# Designing a Minibinder for a Patescibacteria NUDIX Domain Protein

Histidine is a demanding partner: its ring offers a flat surface for packing, but its nitrogens also need hydrogen bonds. The site on this NUDIX domain-containing protein, from the Patescibacteria group, combines a histidine-rich strand with aromatic and charged neighbors, so a binder must match both shape and polarity.

Target sequence: MKKCSAVMVFNSSGELAFQMRSATDDRYPSRWDFAAGGHMDEGETTEEGAEREMKEELGIESPLEFVMHHHHPGGSDPDDEPDDLAIFKTIYDGPFNPDPKEVAEVRFFSIDEIKEMMRTNPKAFHPEVVYFFKYHGTKF

Starting binder sequence: MKKIRLSEEEAKEFIKEQVENNGFKESQPLEGGSPAFLYKIDGDKITAILIMPGFDEDDKDKIAYGEVVEYTVDKSKVKSVDDLYSRILDEYN

Folding the sequences together gives this model.
């Protein structure tokens, strides 16, 4: 099972940032995903991987707080693989400096907007995000 | 052979027993898609327990069972609770 980290970025108003995946991504192009995240490099702790991904994908450095380990079961489609996510959070109001070739956009949403989008158009999100919010969305 | 499968009810009872009677701390409960993670420090050793959720074949939203793994390591080799989790996850895989 793959070991991954993900970063939830909240602003001071309590809104949550998502990244828009590149339109050229081989997997789940043009879908909203956690603000930052990915596989850990050889020898990294989960926090080190989260810090690296946040800098690489969002162009920021911000203090991280560990939230939880989340097991994603996968299986919503053939490309939806299982993984183990170490979830971190931070508070950061912007601005972001993403690499536009890798990240199409970073945007804050209110929690109410996220719940409505998940209800009406869950395919706008990476399936891992949808599953996470199904179980844990009320905690944020 | 190091994985033991318990029903959801058995897994909850097992966790309660470890916390109440065997000195384990519950770092993370078995909840939704999240594994239970318990550990205790006993002298120079840390023992960890991971219970990975398994889902009902007919309803992926429901935990049907838990798969239990136990792992013991020298305390001096562990950098953090997150490192301990990564180590026991390797044992699960």
């Amino acid at each position: 099972m793959k070991k991954c980290s993900a970063v939830m970025v909240f602003n001071s108003s309590g809104e949550l940032a998502f990244q828009m995946r590149s339109a050229t991504d081989d997997r789940y192009p043009s879908r909203w995903d956690f603000a930052a995240g990915g596989h850990m490099d050889e020898g990294e702790t989960t926090e080190e991987g989260a810090e690296r991904e946040m800098k690489e994908e969002l162009g920021i450095e911000s203090p991280l707080e560990f939230v939880m380990h989340h097991h994603h079961p996968g299986g919503s489609d053939p490309d939806d693989e299982p993984d183990d996510l170490a979830i971190f959070k931070t508070i950061y109001d912007g601005p972001f400096n993403p690499d536009p070739k890798e990240v199409a956009e970073v945007r804050f949403f209110s929690i109410d907007e996220i719940k409505e989008m998940m209800r009406t158009n869950p395919k706008a999100f990476h399936p891992e995000v949808v599953y996470f919010f199904k179980y844990h969305g009320t905690k944020f | 052979m190091k994985k033991i499968r318990l029903s959801e009810e058995e897994a909850k009872e097992f966790i309660k027993e470890q916390v109440e009677n065997n000195g384990f701390k519950e770092s993370q409960p078995l909840e939704g898609g999240s594994p239970a993670f318990l550990y205790k420090i006993d002298g120079d050793k840390i023992t960890a327990i991971l219970i990975m959720p398994g889902f009902d074949e007919d309803d992926k939203d429901k935990i049907a069972y838990g798969e239990v793994v136990e792992y013991t390591v020298d305390k001096s080799k562990v950098k953090s609770v997150d490192d301990l989790y990564s180590r026991i996850l390797d044992e699960y895989n």

The 93-residue binder approached the site mainly through its loops and second helix, and each trial modified the current lead, the best design so far. All structures were modelled, and every effect on binding was a computational judgment of the interface, not a measurement.

## Trial 1: Y85V + Y92R

In the binder's second helix, Tyr85 lay against target His69 and hydrogen-bonded to target Asp84, while Tyr92 touched target Met1. The pair was predicted to be strongly deleterious. No reliable binding arrangement emerged, so neither substitution could be blamed individually.

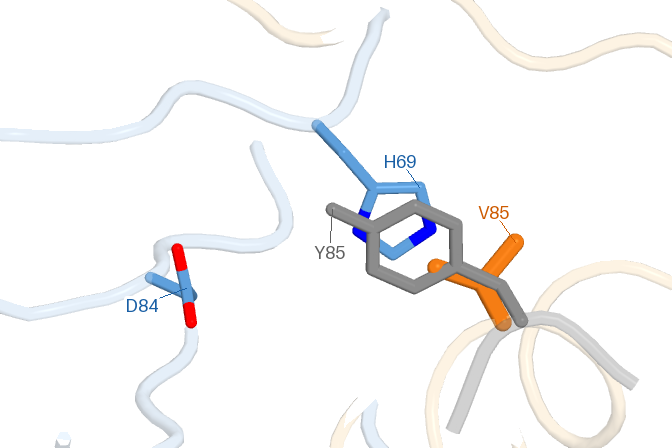
Y85V is shown near target His69 and Asp84, with the old side chain gray, the new one orange and target residues blue. Here and below, any dashes link polar atoms that lie close in one sampled model; the description keeps to bonds found in a majority of the models.

## Trial 2: D82N

Binder Asp82, in the same helix, rested against target Phe66. Its replacement was expected to enhance affinity, and this design became the current lead. Asn82 kept that contact and added a hydrogen bond to target His69. A neutral amide, able to donate as well as accept hydrogen bonds, probably suited these rings better than a carboxylate.

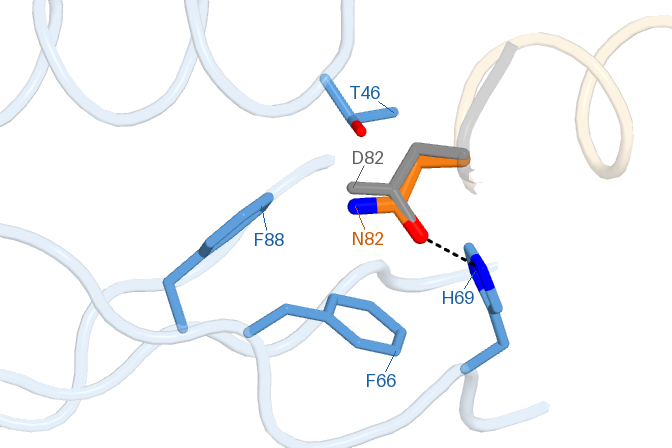
D82N is shown with target Thr46, Phe66, His69 and Phe88.

## Trial 3: Y85S

This trial changed only binder Tyr85, the partner of target His69 and Asp84. Serine was predicted to destabilize the complex. It hydrogen-bonded to His69 but no longer reached Asp84, and binder Leu89 lost target Lys3. New hydrogen bonds elsewhere apparently could not replace tyrosine's particular fit.

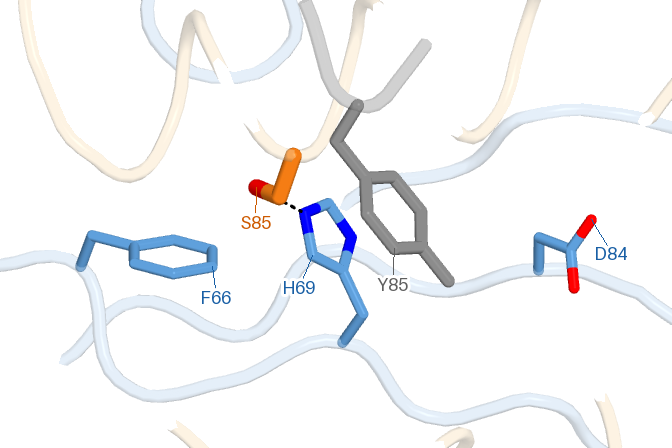
Y85S is shown with target Phe66, His69 and Asp84.

## Trial 4: G33S + L89H

Binder Gly33, in a loop, hydrogen-bonded through its backbone to target His70 and His71, while helical Leu89 contacted target Lys3 and Asp84. Together, the substitutions were expected to reduce affinity sharply. The complex could not be modelled with confidence. Serine may have crowded the close backbone approach, or histidine may have fitted poorly in leucine's place.

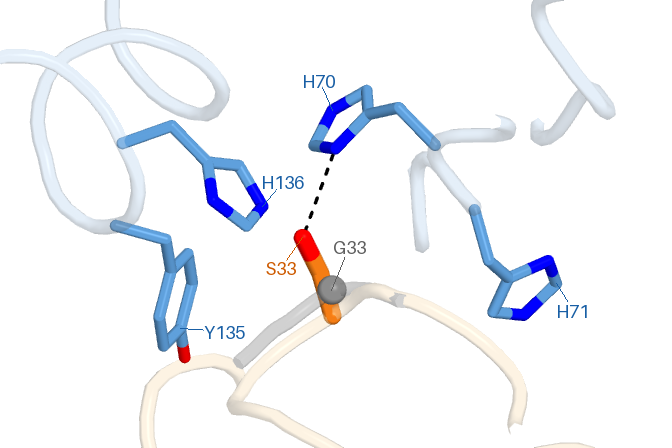
G33S is shown with target His70, His71, Tyr135 and His136.

## Trial 5: D61V

In the current lead, binder loop residue Asp61 touched target Tyr135. Valine was predicted to be neutral and was not adopted. It contacted both Tyr135 and target Lys134, suggesting that charge was dispensable here.

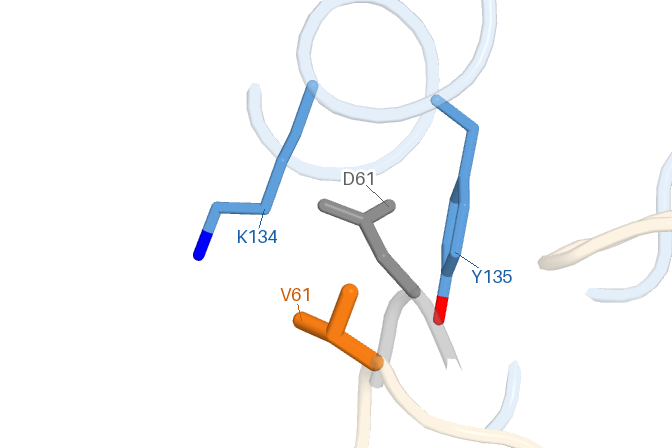
D61V is shown with target Lys134 and Tyr135.

## Trial 6: Q28N

Gln28, in the binder's second strand, lay against target His69 and hydrogen-bonded to its backbone. Shortening it was predicted to be deleterious. Asn28 only grazed His69, probably because one methylene fewer left its amide out of reach.

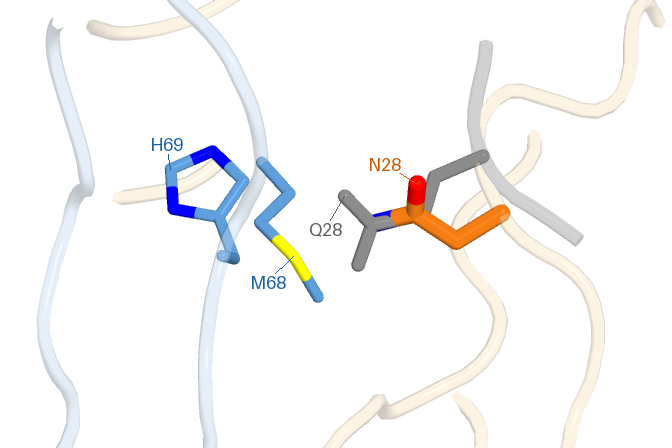
Q28N is shown with target Met68 and His69.

## Trial 7: N82S + D90P

Binder Asn82 engaged target Phe66 and His69, and binder Asp90 formed a salt bridge with target Lys3. The combination was predicted to destabilize the complex severely, and no dependable model resulted. Proline may have distorted the second helix, although its effect was inseparable from the loss of Asn82.

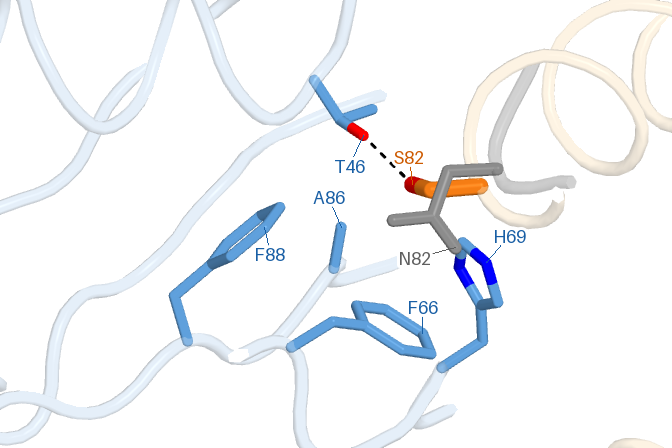
N82S is shown with nearby target residues, including Thr46, Phe66, His69 and Phe88.

## Trial 8: L89N

Binder Leu89 sat against target Lys3 and Asp84. Asparagine was expected to reduce affinity. It made only faint contact with either, and binder Tyr85 also lost Asp84. Even charged residues carry methylene groups, which leucine probably covered better than a polar amide could.

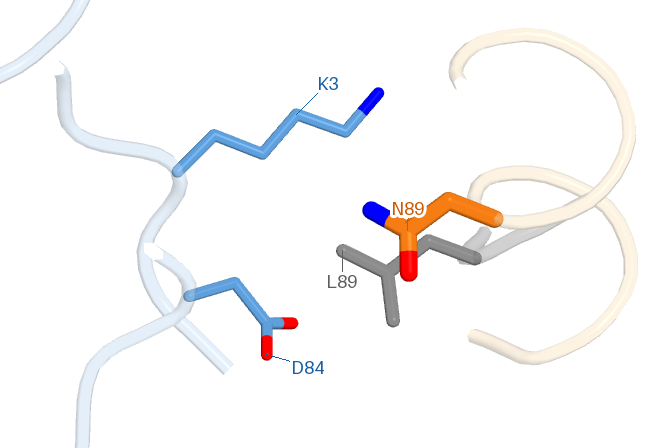
L89N is shown with target Lys3 and Asp84.

## Trial 9: G32P + D90Y

Binder loop residue Gly32 merely brushed target Tyr135, while helical Asp90 paired with target Lys3. These substitutions were predicted to be strongly beneficial, and both joined Asn82 in the current lead.

Pro32 rested against Tyr135, and its backbone hydrogen-bonded to target His136. Binder Pro35 gained contact with target His71, and binder Lys60 bonded to the backbone of target Gly74. Tyr90 had no persistent partner, while binder Tyr85 lost target Asp84 and binder Ser86 lost its bond to Lys3. Proline may have stiffened the loop in a favorable shape, but neither substitution was tested alone.

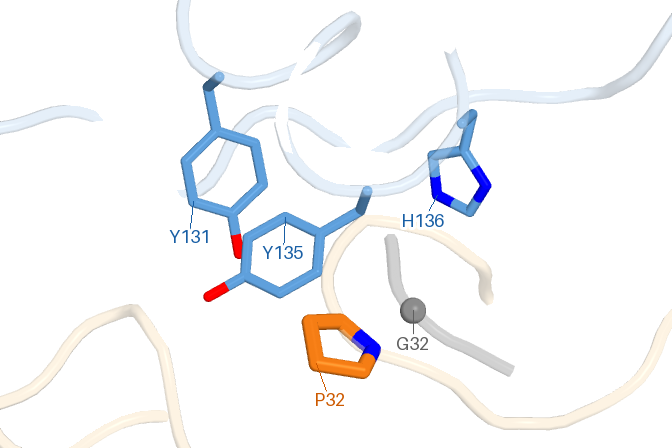
G32P is shown with target Tyr131, Tyr135 and His136.

## Trial 10: F55L

Binder Phe55, in another loop, leaned on target Pro73. The predicted effect of leucine was neutral, so the current lead stood. Leu55 preserved the contact, although binder Lys60 stopped touching Pro73. Nonpolar bulk seemed sufficient without an aromatic ring.

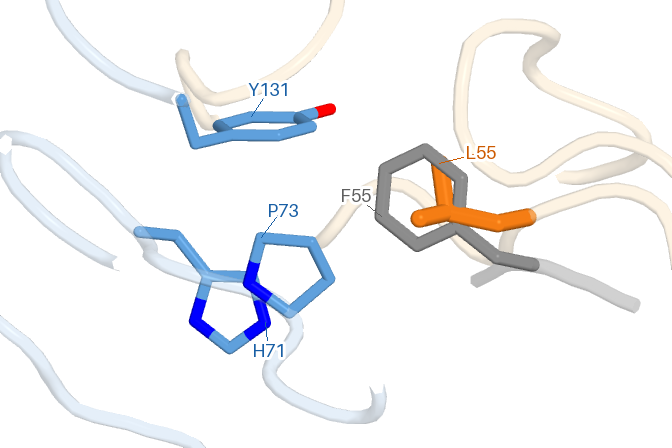
F55L is shown with target His71, Pro73 and Tyr131.

## Trial 11: I4V

Ile4, in the binder's first strand, had no lasting contact with the target. Valine was expected to leave affinity essentially unchanged and was not kept. It too stayed clear of the interface.

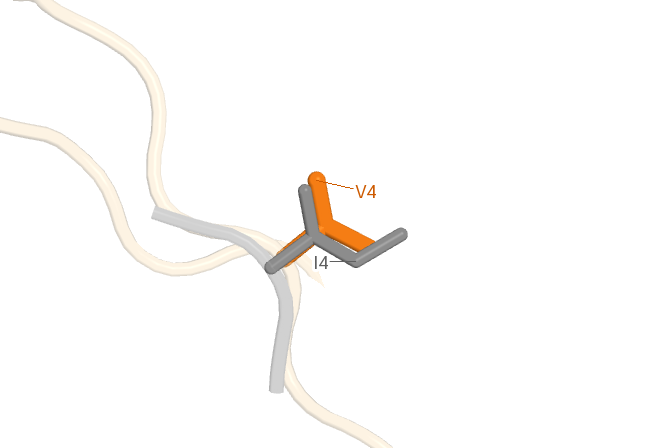
I4V is shown with no target residue close enough to draw.

## Trial 12: S34V + N82Q

Binder loop residue Ser34 skimmed target Met68, His69 and His136, while binder Asn82 touched target Phe66 and hydrogen-bonded to His69. The pair was predicted to be highly deleterious, and the binder's placement became uncertain. Valine's branching or glutamine's extra length could have been responsible.

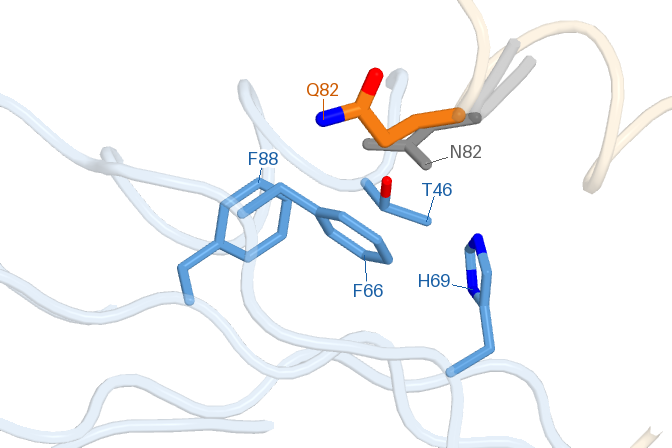
N82Q is shown with target Thr46, Phe66, His69 and Phe88.

## Trial 13: P32R

Binder Pro32 contacted target Tyr135 and made a backbone hydrogen bond to target His136. Arginine was expected to reduce affinity greatly. Yet both interactions survived, and the binder gained contacts with target Met1 while its Lys60 lost target Pro73. The contacts did not explain so large an effect; the loop may have depended on proline's rigidity.

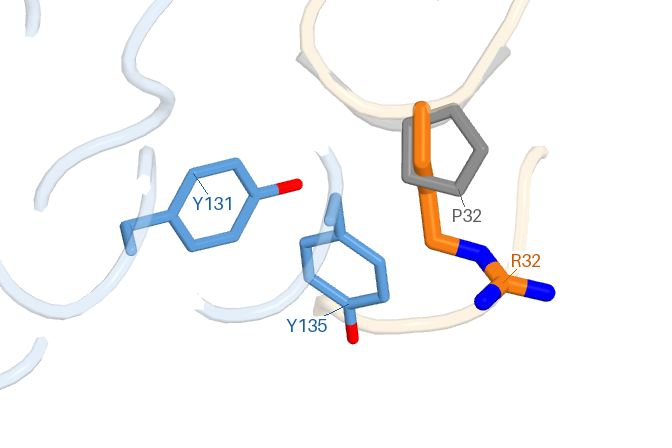
P32R is shown with target Tyr131 and Tyr135.

## Trial 14: Y85I

By now, binder Tyr85 rested only on target His69. Isoleucine was predicted to destabilize the complex markedly. It still touched His69, but binder Asn82 lost its hydrogen bond there, binder Lys60 lost target Gly74 and binder Leu89 lost target Asp84. Despite new contacts, including a salt bridge from binder Lys79 to target Glu48, tyrosine's shape apparently seated the helix better.

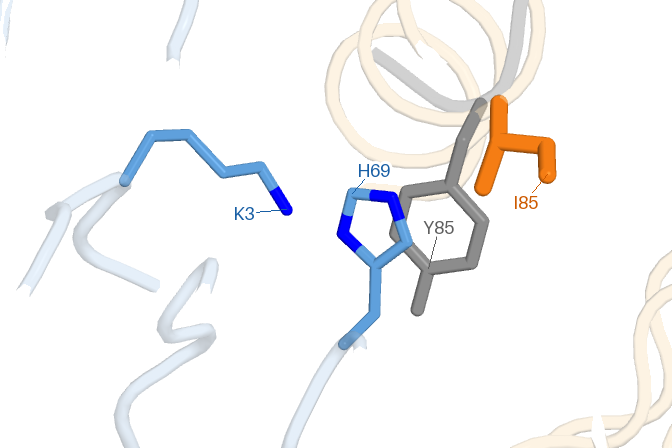
Y85I is shown with target Lys3 and His69.

## Trial 15: N82S + Y85W

Binder Asn82 and Tyr85 both contacted target His69, with Asn82 also hydrogen-bonding to it and touching target Phe66. Replacing both was predicted to be deleterious. Ser82 touched Phe66 and target Phe88, while Trp85 spanned Phe66 and His69. The added packing may not have offset the lost hydrogen bond, or the larger ring may have fitted less well.

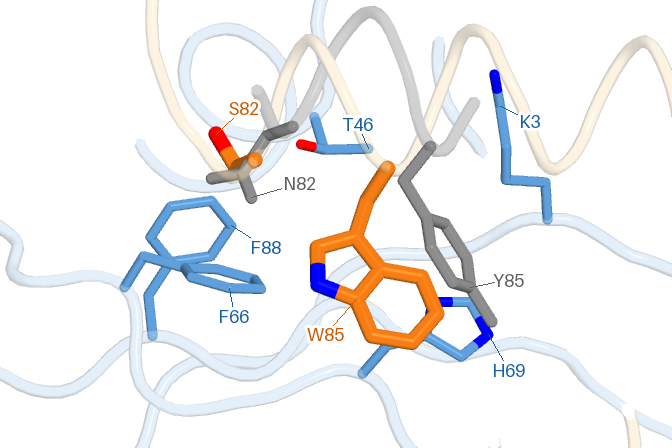
N82S + Y85W is shown with target Lys3, Thr46, Phe66, His69 and Phe88.

## Trial 16: Q28R

Binder Gln28 contacted target Met68 and His69 and hydrogen-bonded to the latter's backbone. A large reduction in affinity was expected with arginine. The binder adopted a different orientation, with Arg28 against target Met1. As with asparagine, the replacement probably could not reproduce glutamine's bonding geometry.

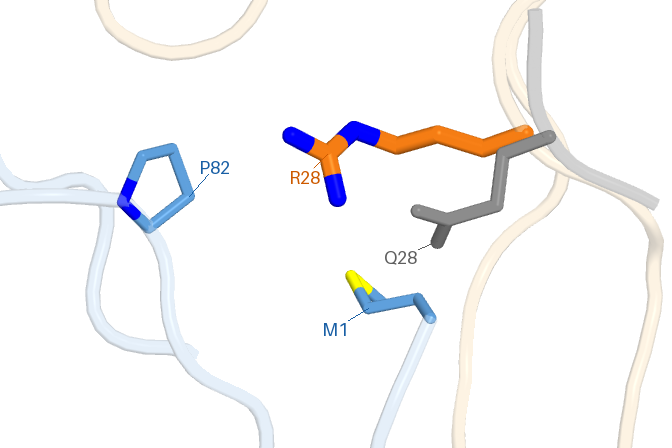
Q28R is shown near target Met1 and Pro82, with the old binder superimposed on the new pose.

## The design with G32P + D82N + D90Y

The best design overall came from trial 9. Its interface was modelled with confidence, and it was predicted to bind far better than the starting binder.

Final binder sequence: MKKIRLSEEEAKEFIKEQVENNGFKESQPLEPGSPAFLYKIDGDKITAILIMPGFDEDDKDKIAYGEVVEYTVDKSKVKSVNDLYSRILYEYN

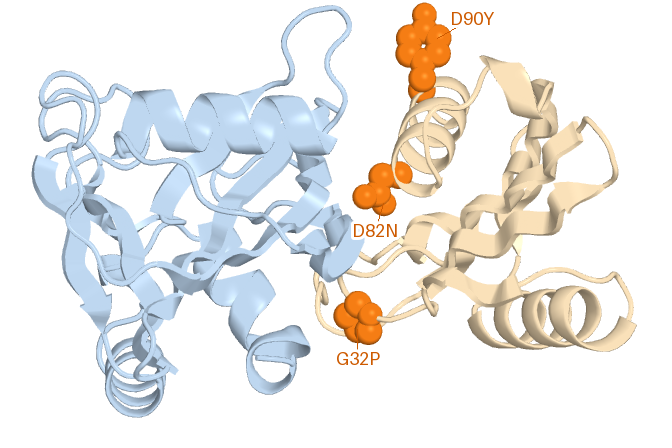
The final complex is shown with the target pale blue, the binder pale orange and the substituted side chains as orange spheres.

## What the target asks of a binder

The predictions favored surrounding target His69 with precisely sized binder side chains: glutamine at 28 to reach its backbone, asparagine at 82 to hydrogen-bond to it, and tyrosine at 85 to lie against it. They also favored leucine at 89 beside target Lys3 and Asp84, and proline at 32 against target Tyr135, though proline arrived together with Tyr90. Binder Gly33 and Lys60 supplied hydrogen bonds along the target's His70 to Gly74 stretch, but neither was varied alone.

Binder position 55 tolerated leucine, positions 4 and 61 tolerated valine, and the salt bridge from position 90 appeared expendable. The predictions argued against shortening Gln28, placing arginine at 28 or 32, exchanging Tyr85 for serine or isoleucine, or putting asparagine at 89.